Antibody recognition of Ycf35 from Guillardia theta

The surface that this antibody Fv covers on Ycf35, an uncharacterized protein of Guillardia theta, is built mainly from loops and helices and mixes charged, polar and hydrophobic side chains. All structures and binding outcomes here are computed, and none has been checked by experiment.

Target sequence: MSHFSKIKTALKDLDLLKQSLNDLAIKWYVKDNIVKGYKDQITFANIVIPQNNNYDIGFVWNGVEYQLVADLQFWQQPWSVEFFLNKLTQRYAYNSILKMANDTGFHPVNETVKENGLIKLTLQRWRP

Starting Fv: VH: EVQLVQSGAEVKKPGSSVKVSCKASGGKFRRSLISWVRQAPGQGLEWMGVITVLMDFTNYAQKFQGRVTITADESTSTAYMELSSLRSEDTAVYYCARRVYPGSSTDETHYWGQGTLVTVSS VL: NFMLTQPHSVSESPGKTVTISCTRSSGKDIGLFVQWYQQRPGSAPTTVIYDNDKRPSGVPDRFSGSIDSSSNSASLTISGLKTEDEADYYCQSSENFGLVIVFGGGTKLTVL

The predicted pose of the binder on its target:
Amino acid sequence: MSHFSKIKTALKDLDLLKQSLNDLAIKWYVKDNIVKGYKDQITFANIVIPQNNNYDIGFVWNGVEYQLVADLQFWQQPWSVEFFLNKLTQRYAYNSILKMANDTGFHPVNETVKENGLIKLTLQRWRP
Amino acid sequence: EVQLVQSGAEVKKPGSSVKVSCKASGGKFRRSLISWVRQAPGQGLEWMGVITVLMDFTNYAQKFQGRVTITADESTSTAYMELSSLRSEDTAVYYCARRVYPGSSTDETHYWGQGTLVTVSS
Amino acid sequence: NFMLTQPHSVSESPGKTVTISCTRSSGKDIGLFVQWYQQRPGSAPTTVIYDNDKRPSGVPDRFSGSIDSSSNSASLTISGLKTEDEADYYCQSSENFGLVIVFGGGTKLTVL
């Protein structure tokens, strides 16, 4: 019986996922194929976020997206799983917009974080 | 190149508040995780809390929850720690420590400010 | 409340090697990103080891760090001891994505 939960996300670009974790100041690493779980259960992960217990948090490509894979009974972060994924997804969306803007000749000139956590981003076309 | 400069020593009365500043130079201030750590005379290091500057998110040690407020001002590259309802046992040297991560350097070491002595006496 | 245990003091002669332990005592791993700080009297701490075993620029290679998962401990090893190594040493681990910092109680190193 597996204790791992697999949670769907909308995270499809590994470099953007890595950048977004970095923006949140979350340390991660690439482990070839190991996420430690309850009773030494293991699974493959493209990104591993260690906890100070033996129960790692992973992101695993499933052919469509990077799913969060973790033993939720041993989640020891002050952020709930839902809050963590909300912050990560918001940052991922922000970074996706920045990448798209830079690819099409725009750059950000202003950024405002609203009280509800929404981010307002003002873009300007490059002026060489 | 990373340097942290803290405000000067303060003498406070019990029941008052103190606000210590920590001005950062070098690296990208937005990419900082800044902790506040104190050390009472003859004692070890005690973590008080942290701010992630980019996300403006704080987390406080349970002991200080409700008395400590950590903020950051990006325009001046300065972090602040305010401790309220001071008691004599709050007499300590207060340090800021900065981890510049991610995206600015591969060096993830904490860089320490010089310390700020806060003395609480009647 | 300490969650990381260090010996209160260690001593050793110049030229010798000392190892300072840092053990997590209850149910949780020591972690993957252990730092070691040196603090001389009257001075701010400085980093001598980060991320378990890496040295910042300017730290001599006689300082080394290691993790022993089987004993749930980190170690700072100082070889070729010099009198200037006399200081307090603190280990530090983090929890919760780095948003919670835990310090050891500190170890006074005396070089006799």

Numbering is sequential along each chain. Antibody residues are marked heavy or light, and unmarked residues belong to the target. Each mutant is made from, and compared with, the best design so far, called the template.

The first mutant combines heavy E108->Q with light K28->T, D29->I and F97->Y. The starting Fv cannot be placed reliably on the target, so the old residues have no known partners. Predicted affinity is lower, and the template stays. The mutant's placement is also uncertain, leaving no contacts to explain the result.

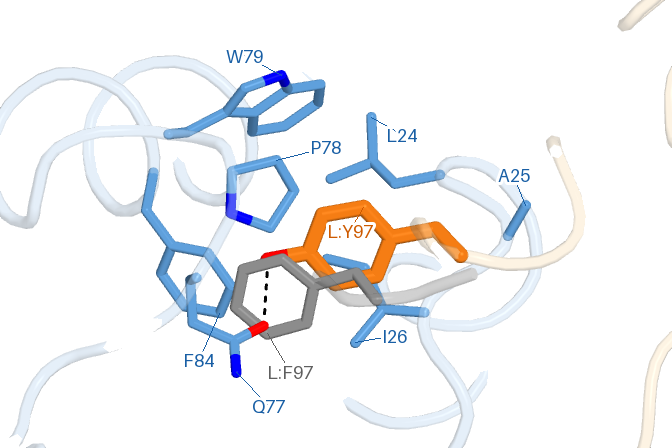
Light F97->Y near I26, Q77 and W79, with the old side chain gray, the new one orange and target residues blue. Dashes in these pictures mark polar contacts in a single prediction; the discussion ignores those that don't recur across predictions.

Heavy P102->S and S105->D and light G31->D are made in the same unplaced Fv. The modelled interface improves, and this mutant becomes the template. It adopts a defined pose in which heavy S102 grazes N22, light D31 grazes Y29 and P50, and heavy D105 has no lasting partner. Such faint contacts suggest an effect on loop shape.

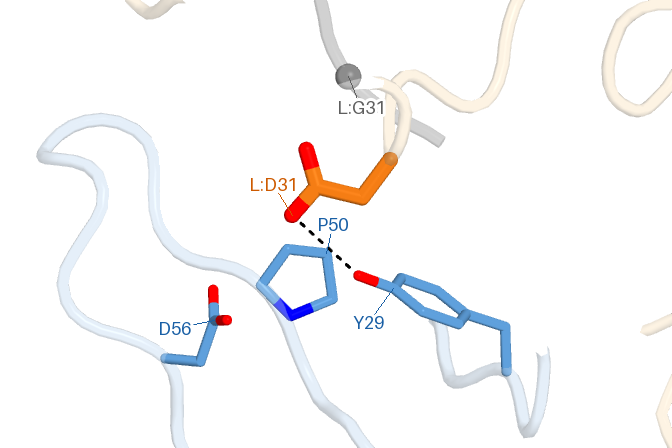
Light G31->D near Y29, P50 and D56, with the old binder laid onto the new pose.

Heavy F57->I replaces a CDR-H2 ring that rests against W79. Predicted affinity is about the same, and the substitution is not kept. Isoleucine still meets W79, so aromaticity seems dispensable. The pose shifts, trading salt bridges to D23 and E111 for hydrogen bonds to the backbone of I26, K27 and W28.

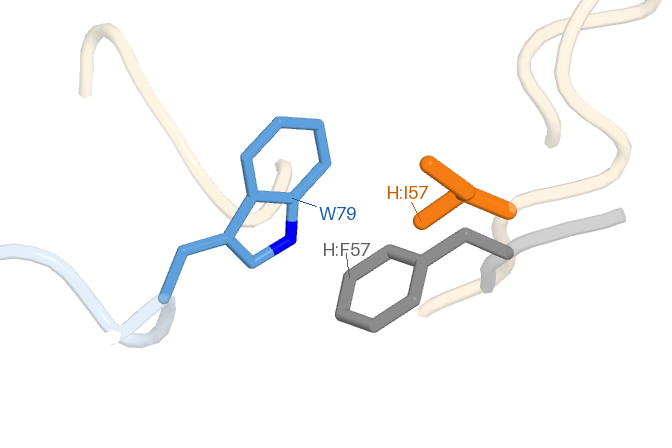
Heavy F57->I beside W79.

Light F97->N removes a CDR-L3 ring lodged among I26, I49, I57, W75, Q77, W79 and F84. The change is computed to be slightly favorable and is carried forward. Asparagine only skims this region, but heavy R31 gains packing against D23 and heavy M55 against F83. Better seating of the heavy chain may offset the lost hydrophobic contact.

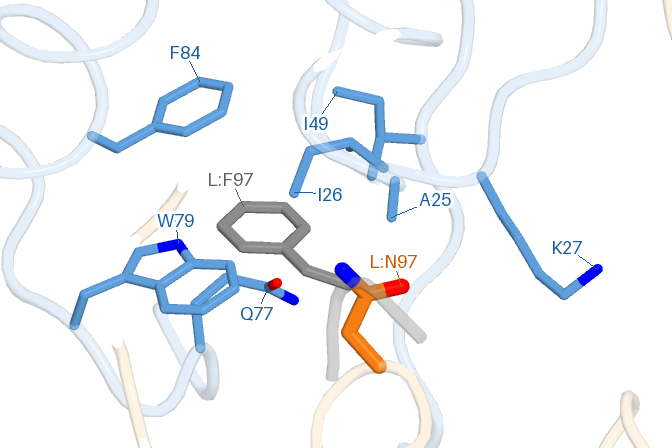
Light F97->N among I26, I49, Q77, W79 and F84.

The next mutant carries heavy D105->F and E108->D and light D31->G. The old residues respectively touch W28, pair with the charge of K27 and hydrogen-bond to N52. Predicted affinity is probably lower, so the template stands. Heavy F105 reaches V30 and heavy D108 keeps the salt bridge, but light G31 loses the bond to N52, one possible cost.

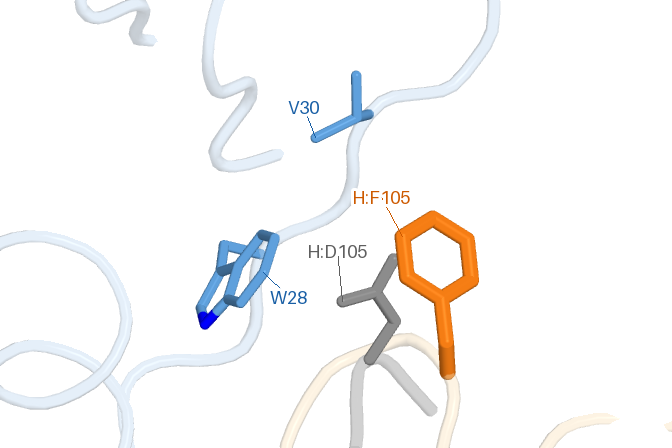
Heavy D105->F with W28 and V30.

Heavy M55->F, Y101->V and D105->F alter a methionine set among L24, W79, F83 and K87, a tyrosine lying on N22, A25 and K27, and the aspartate at W28. The modelled interface deteriorates, and the mutant is dropped. Both phenylalanines add contacts, while the valine makes only glancing ones and light F33 leaves K27. The added bulk may disturb neighboring packing.

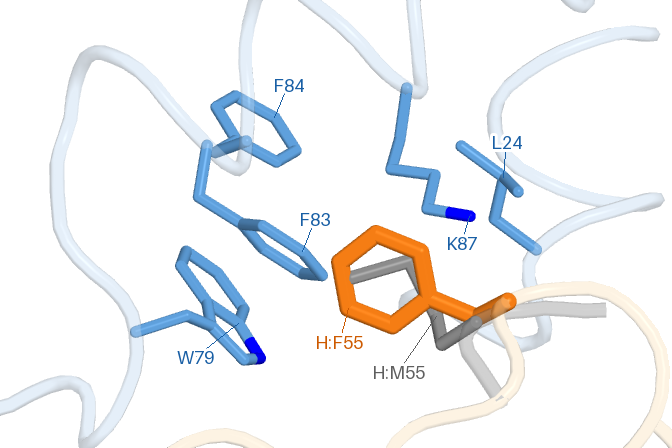
Heavy M55->F among L24, W79, F83, F84 and K87.

Heavy R30->G, F57->V, Y101->V and E108->S replace the salt-bridge partners of E111 and K27, the ring on P78 and W79, and the tyrosine on N22, A25 and K27. The set is computed to be roughly neutral and is not adopted. Heavy V57 meets W79 and F83, heavy V101 touches N22, and heavy S108 hydrogen-bonds to K27. A new bridge from heavy D105 to K18 may help repay those lost.

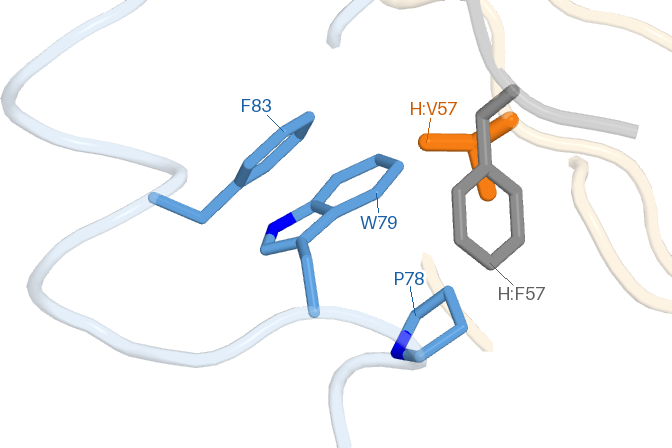
Heavy F57->V beside P78, W79 and F83.

Heavy R31->K, Y101->V and D105->I come with light E95->T. In the template, the arginine pairs with D23, the tyrosine covers N22, A25 and K27, the aspartate touches W28 and the glutamate N52. By the model, this mutant is less likely to bind, and it is set aside. Heavy I105 finds K27, W28 and Y29, and light T95 finds P78, but the pose shifts. Losing the bridges to both D23 and E111 may contribute, although heavy F57->I tolerates that loss.

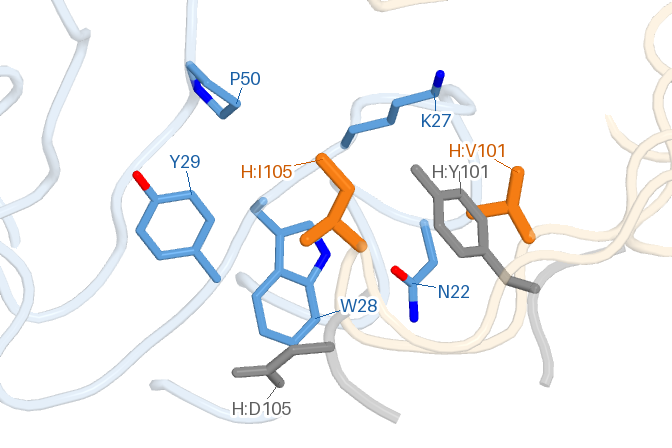
Heavy D105->I and Y101->V near N22, K27, W28 and Y29, with the old binder laid onto the new pose.

Heavy L33->K, Y101->V and T106->G come with light N96->Y. Of the old residues, the tyrosine lies on N22, A25 and K27, the asparagine brushes N52, Q76 and P78, and the others have no stable contact. Predicted affinity is much higher, and this becomes the template. Heavy K33 hydrogen-bonds to the A25 backbone, heavy V101 fits against N22, A25 and I26, the heavy G106 backbone bonds to K27, and light Y96 meets Q76. K27 loses its bridge to heavy E108 but escapes the like charge of heavy R99. Closer fit along this target loop probably helps, though no single substitution can be credited.

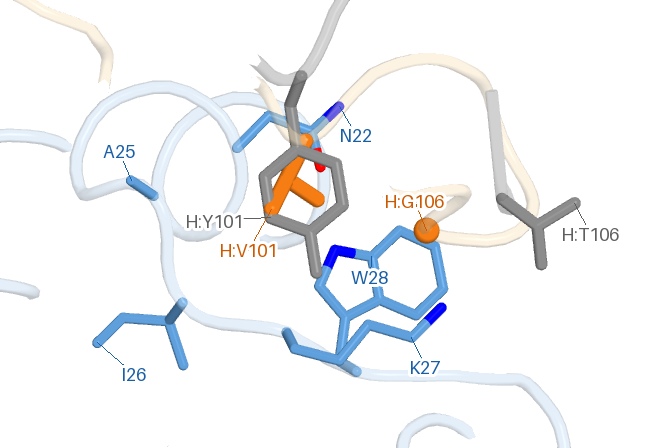
Heavy Y101->V and T106->G along N22, A25, I26, K27 and W28.

Heavy R30->S and I34->V are joined by light Y96->N and N97->L. The arginine bridges to E111, the isoleucine has no regular partner, the tyrosine touches Q76, and the asparagine contacts I26 and K27. The modelled interface holds about level, and the template is retained. Light L97 reaches I26, I49, W79 and F84, a hydrophobic gain that may balance the lost bridge.

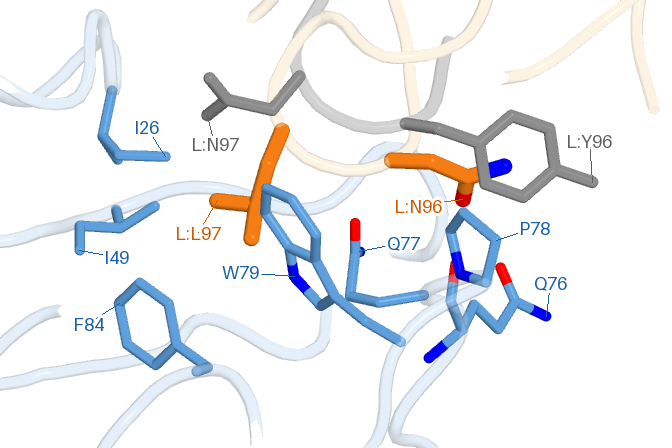
Light N97->L and Y96->N near I26, I49, Q76, W79 and F84.

Heavy R31->N, L54->F, S102->R and G103->V change the arginine paired with D23, a leucine against D23 and R91, and two residues at N22, where the glycine makes a backbone hydrogen bond. The combination is computed to be strongly unfavorable and is discarded. No reliable pose remains, so contacts cannot identify the cause.

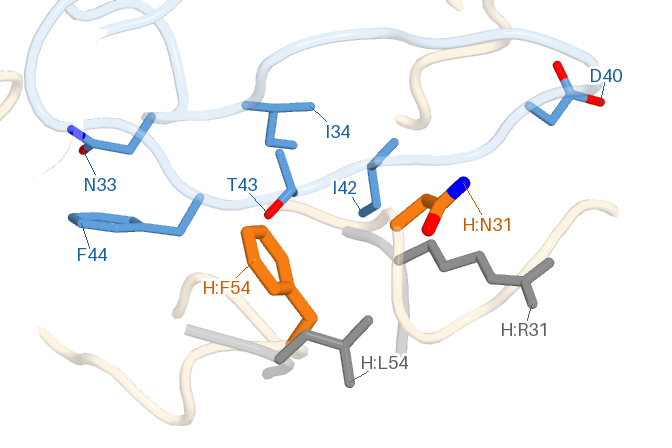
Heavy L54->F and R31->N near target N33, I34, D40 and F44, with the old binder laid onto the new pose.

In heavy S32->L, V101->N and D105->F, the old serine grazes A25, the valine sits on N22, A25 and I26, and the aspartate skims W28 and Y29. Predicted affinity is far lower, and the template stays. Heavy N101 bonds to the A25 backbone and touches K27, but the CDR-H3 backbone loses its bonds to K18 and K27. A polar residue may seat this loop poorly, though either bulky substitution could share the blame.

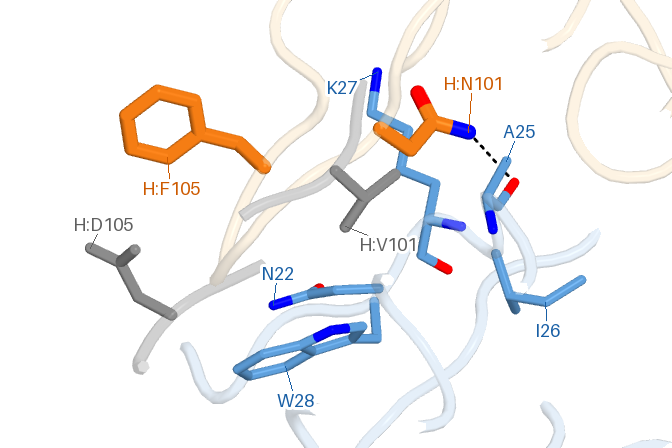
Heavy V101->N and D105->F along N22, A25, I26, K27 and W28.

Heavy S32->V alone changes the serine that grazes A25. The model finds this mutant probably less likely to bind, and serine is retained. Valine touches A25 just as faintly, so the contacts offer no explanation.

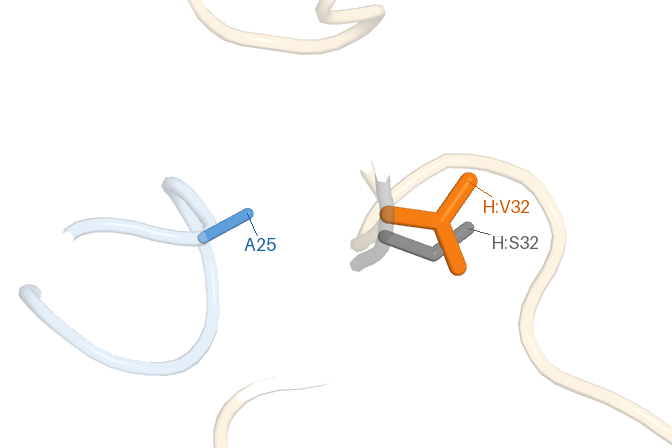
Heavy S32->V beside A25.

Heavy R31->S, F57->V and E108->S accompany light D31->N. The old heavy residues contact D23, the P78 and W79 pair, and K27 respectively, while the aspartate has no persistent partner. Predicted affinity hardly moves, and nothing is carried forward. Heavy S31 bonds to the D23 backbone, heavy V57 meets W79 and F83, and light N31 bonds to Q51 and N54. These contacts plausibly stand in for the old ones.

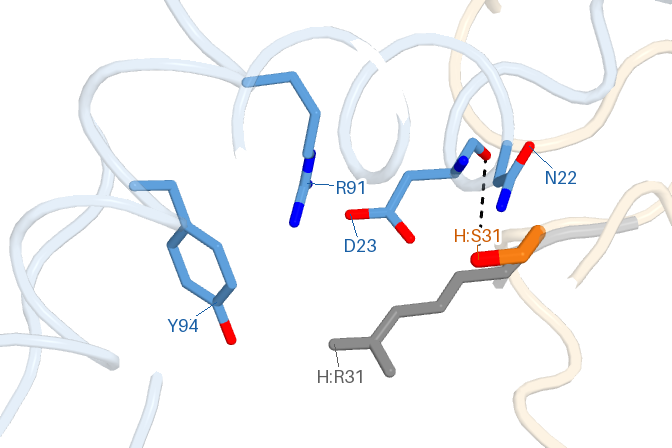
Heavy R31->S near N22, D23, R91 and Y94.

Heavy K33->L, L54->H and G106->W accompany light D31->I. The lysine bonds to A25, the leucine touches D23 and R91, the glycine bonds to K27, and the aspartate is unengaged. By the model, binding is about equally likely, and the template remains. Heavy L33 loses A25, but heavy H54 hydrogen-bonds to R91 and heavy W106 spreads over N22 and A25 through W28. Broad packing appears to compensate for the lost bonds.

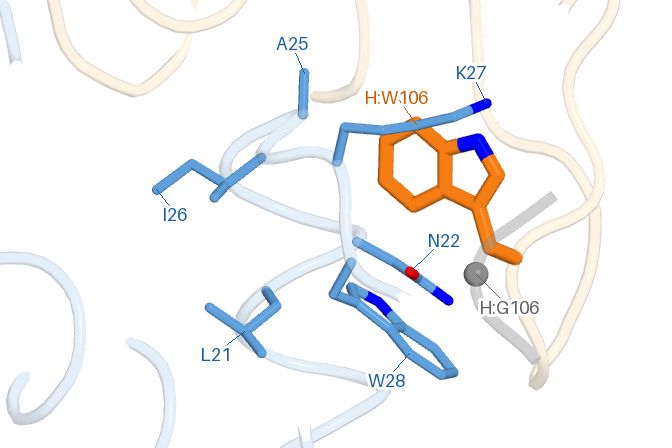
Heavy G106->W near L21, N22 and A25 through W28.

Heavy R31->S by itself removes a charge that pairs with D23 but also lies near R91. The change is computed to be about neutral and is not kept. Serine still touches D23 and bonds to its backbone. That bond and relief from repulsion may cancel the loss of the salt bridge.

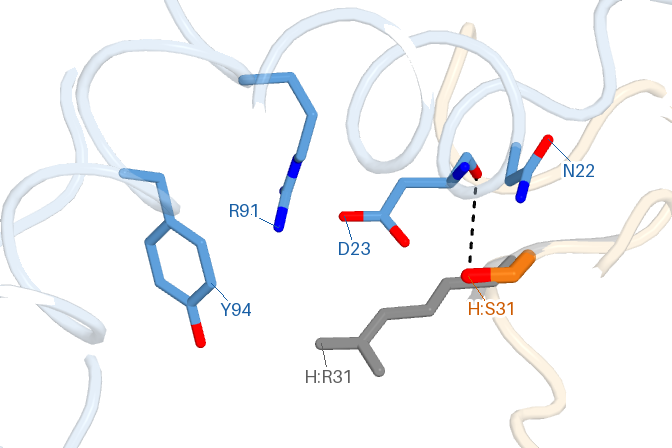
Heavy R31->S with N22, D23, R91 and Y94.

Heavy L54->Q and G103->E are combined with light D29->H and F33->Y. The leucine rests on D23 and R91, the glycine bonds to N22, the aspartate brushes N54, and the phenylalanine covers K27, Y29 and P50. The modelled interface deteriorates sharply, and the mutant is dropped. Heavy Q54 bonds to R91 and light Y33 to Y29, but heavy E103 loses N22 and heavy V101 leaves N22 and A25. Replacing the glycine may distort CDR-H3.

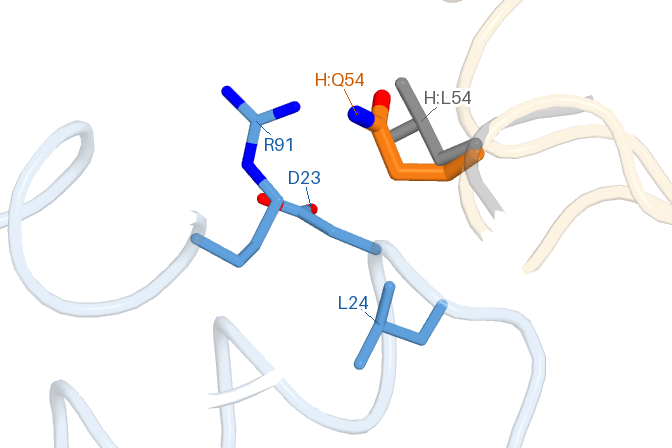
Heavy L54->Q beside D23, L24 and R91.

The best design overall carries heavy L33->K, Y101->V, P102->S, S105->D and T106->G with light G31->D, N96->Y and F97->N. Its predicted affinity is far higher than that of the starting Fv, and its interface is modelled with moderate confidence.

Final Fv: VH: EVQLVQSGAEVKKPGSSVKVSCKASGGKFRRSKISWVRQAPGQGLEWMGVITVLMDFTNYAQKFQGRVTITADESTSTAYMELSSLRSEDTAVYYCARRVVSGSDGDETHYWGQGTLVTVSS VL: NFMLTQPHSVSESPGKTVTISCTRSSGKDIDLFVQWYQQRPGSAPTTVIYDNDKRPSGVPDRFSGSIDSSSNSASLTISGLKTEDEADYYCQSSEYNGLVIVFGGGTKLTVL

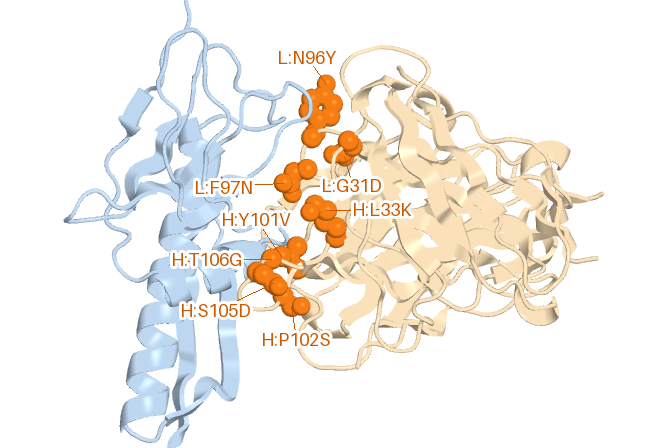
The whole final complex, with the target pale blue, the binder pale orange and side chains that differ from the start as orange spheres.

The predictions favor a binder that closely follows the target from N22 to K27. A compact hydrophobic side chain at heavy 101 works in company with lysine at heavy 33 and glycine at heavy 106, or with leucine and tryptophan there, but does not bring a gain in every setting. The CDR-H3 backbone supplies hydrogen bonds to K18, N22 and K27, while aromatic light F33 and acidic light D51 also engage K27. Nonpolar heavy M55, heavy F57 and light L99 cover the patch around W79, and heavy 57 accepts a smaller branched residue. Light 97 slightly prefers asparagine to phenylalanine, and the salt bridges from heavy R30 and R31 appear replaceable.

The predictions argue against replacing heavy G103, enlarging heavy S32, or placing a bulky hydrophobic residue at heavy 105. Most of that evidence comes from mutants with several substitutions, so these cautions remain inferences.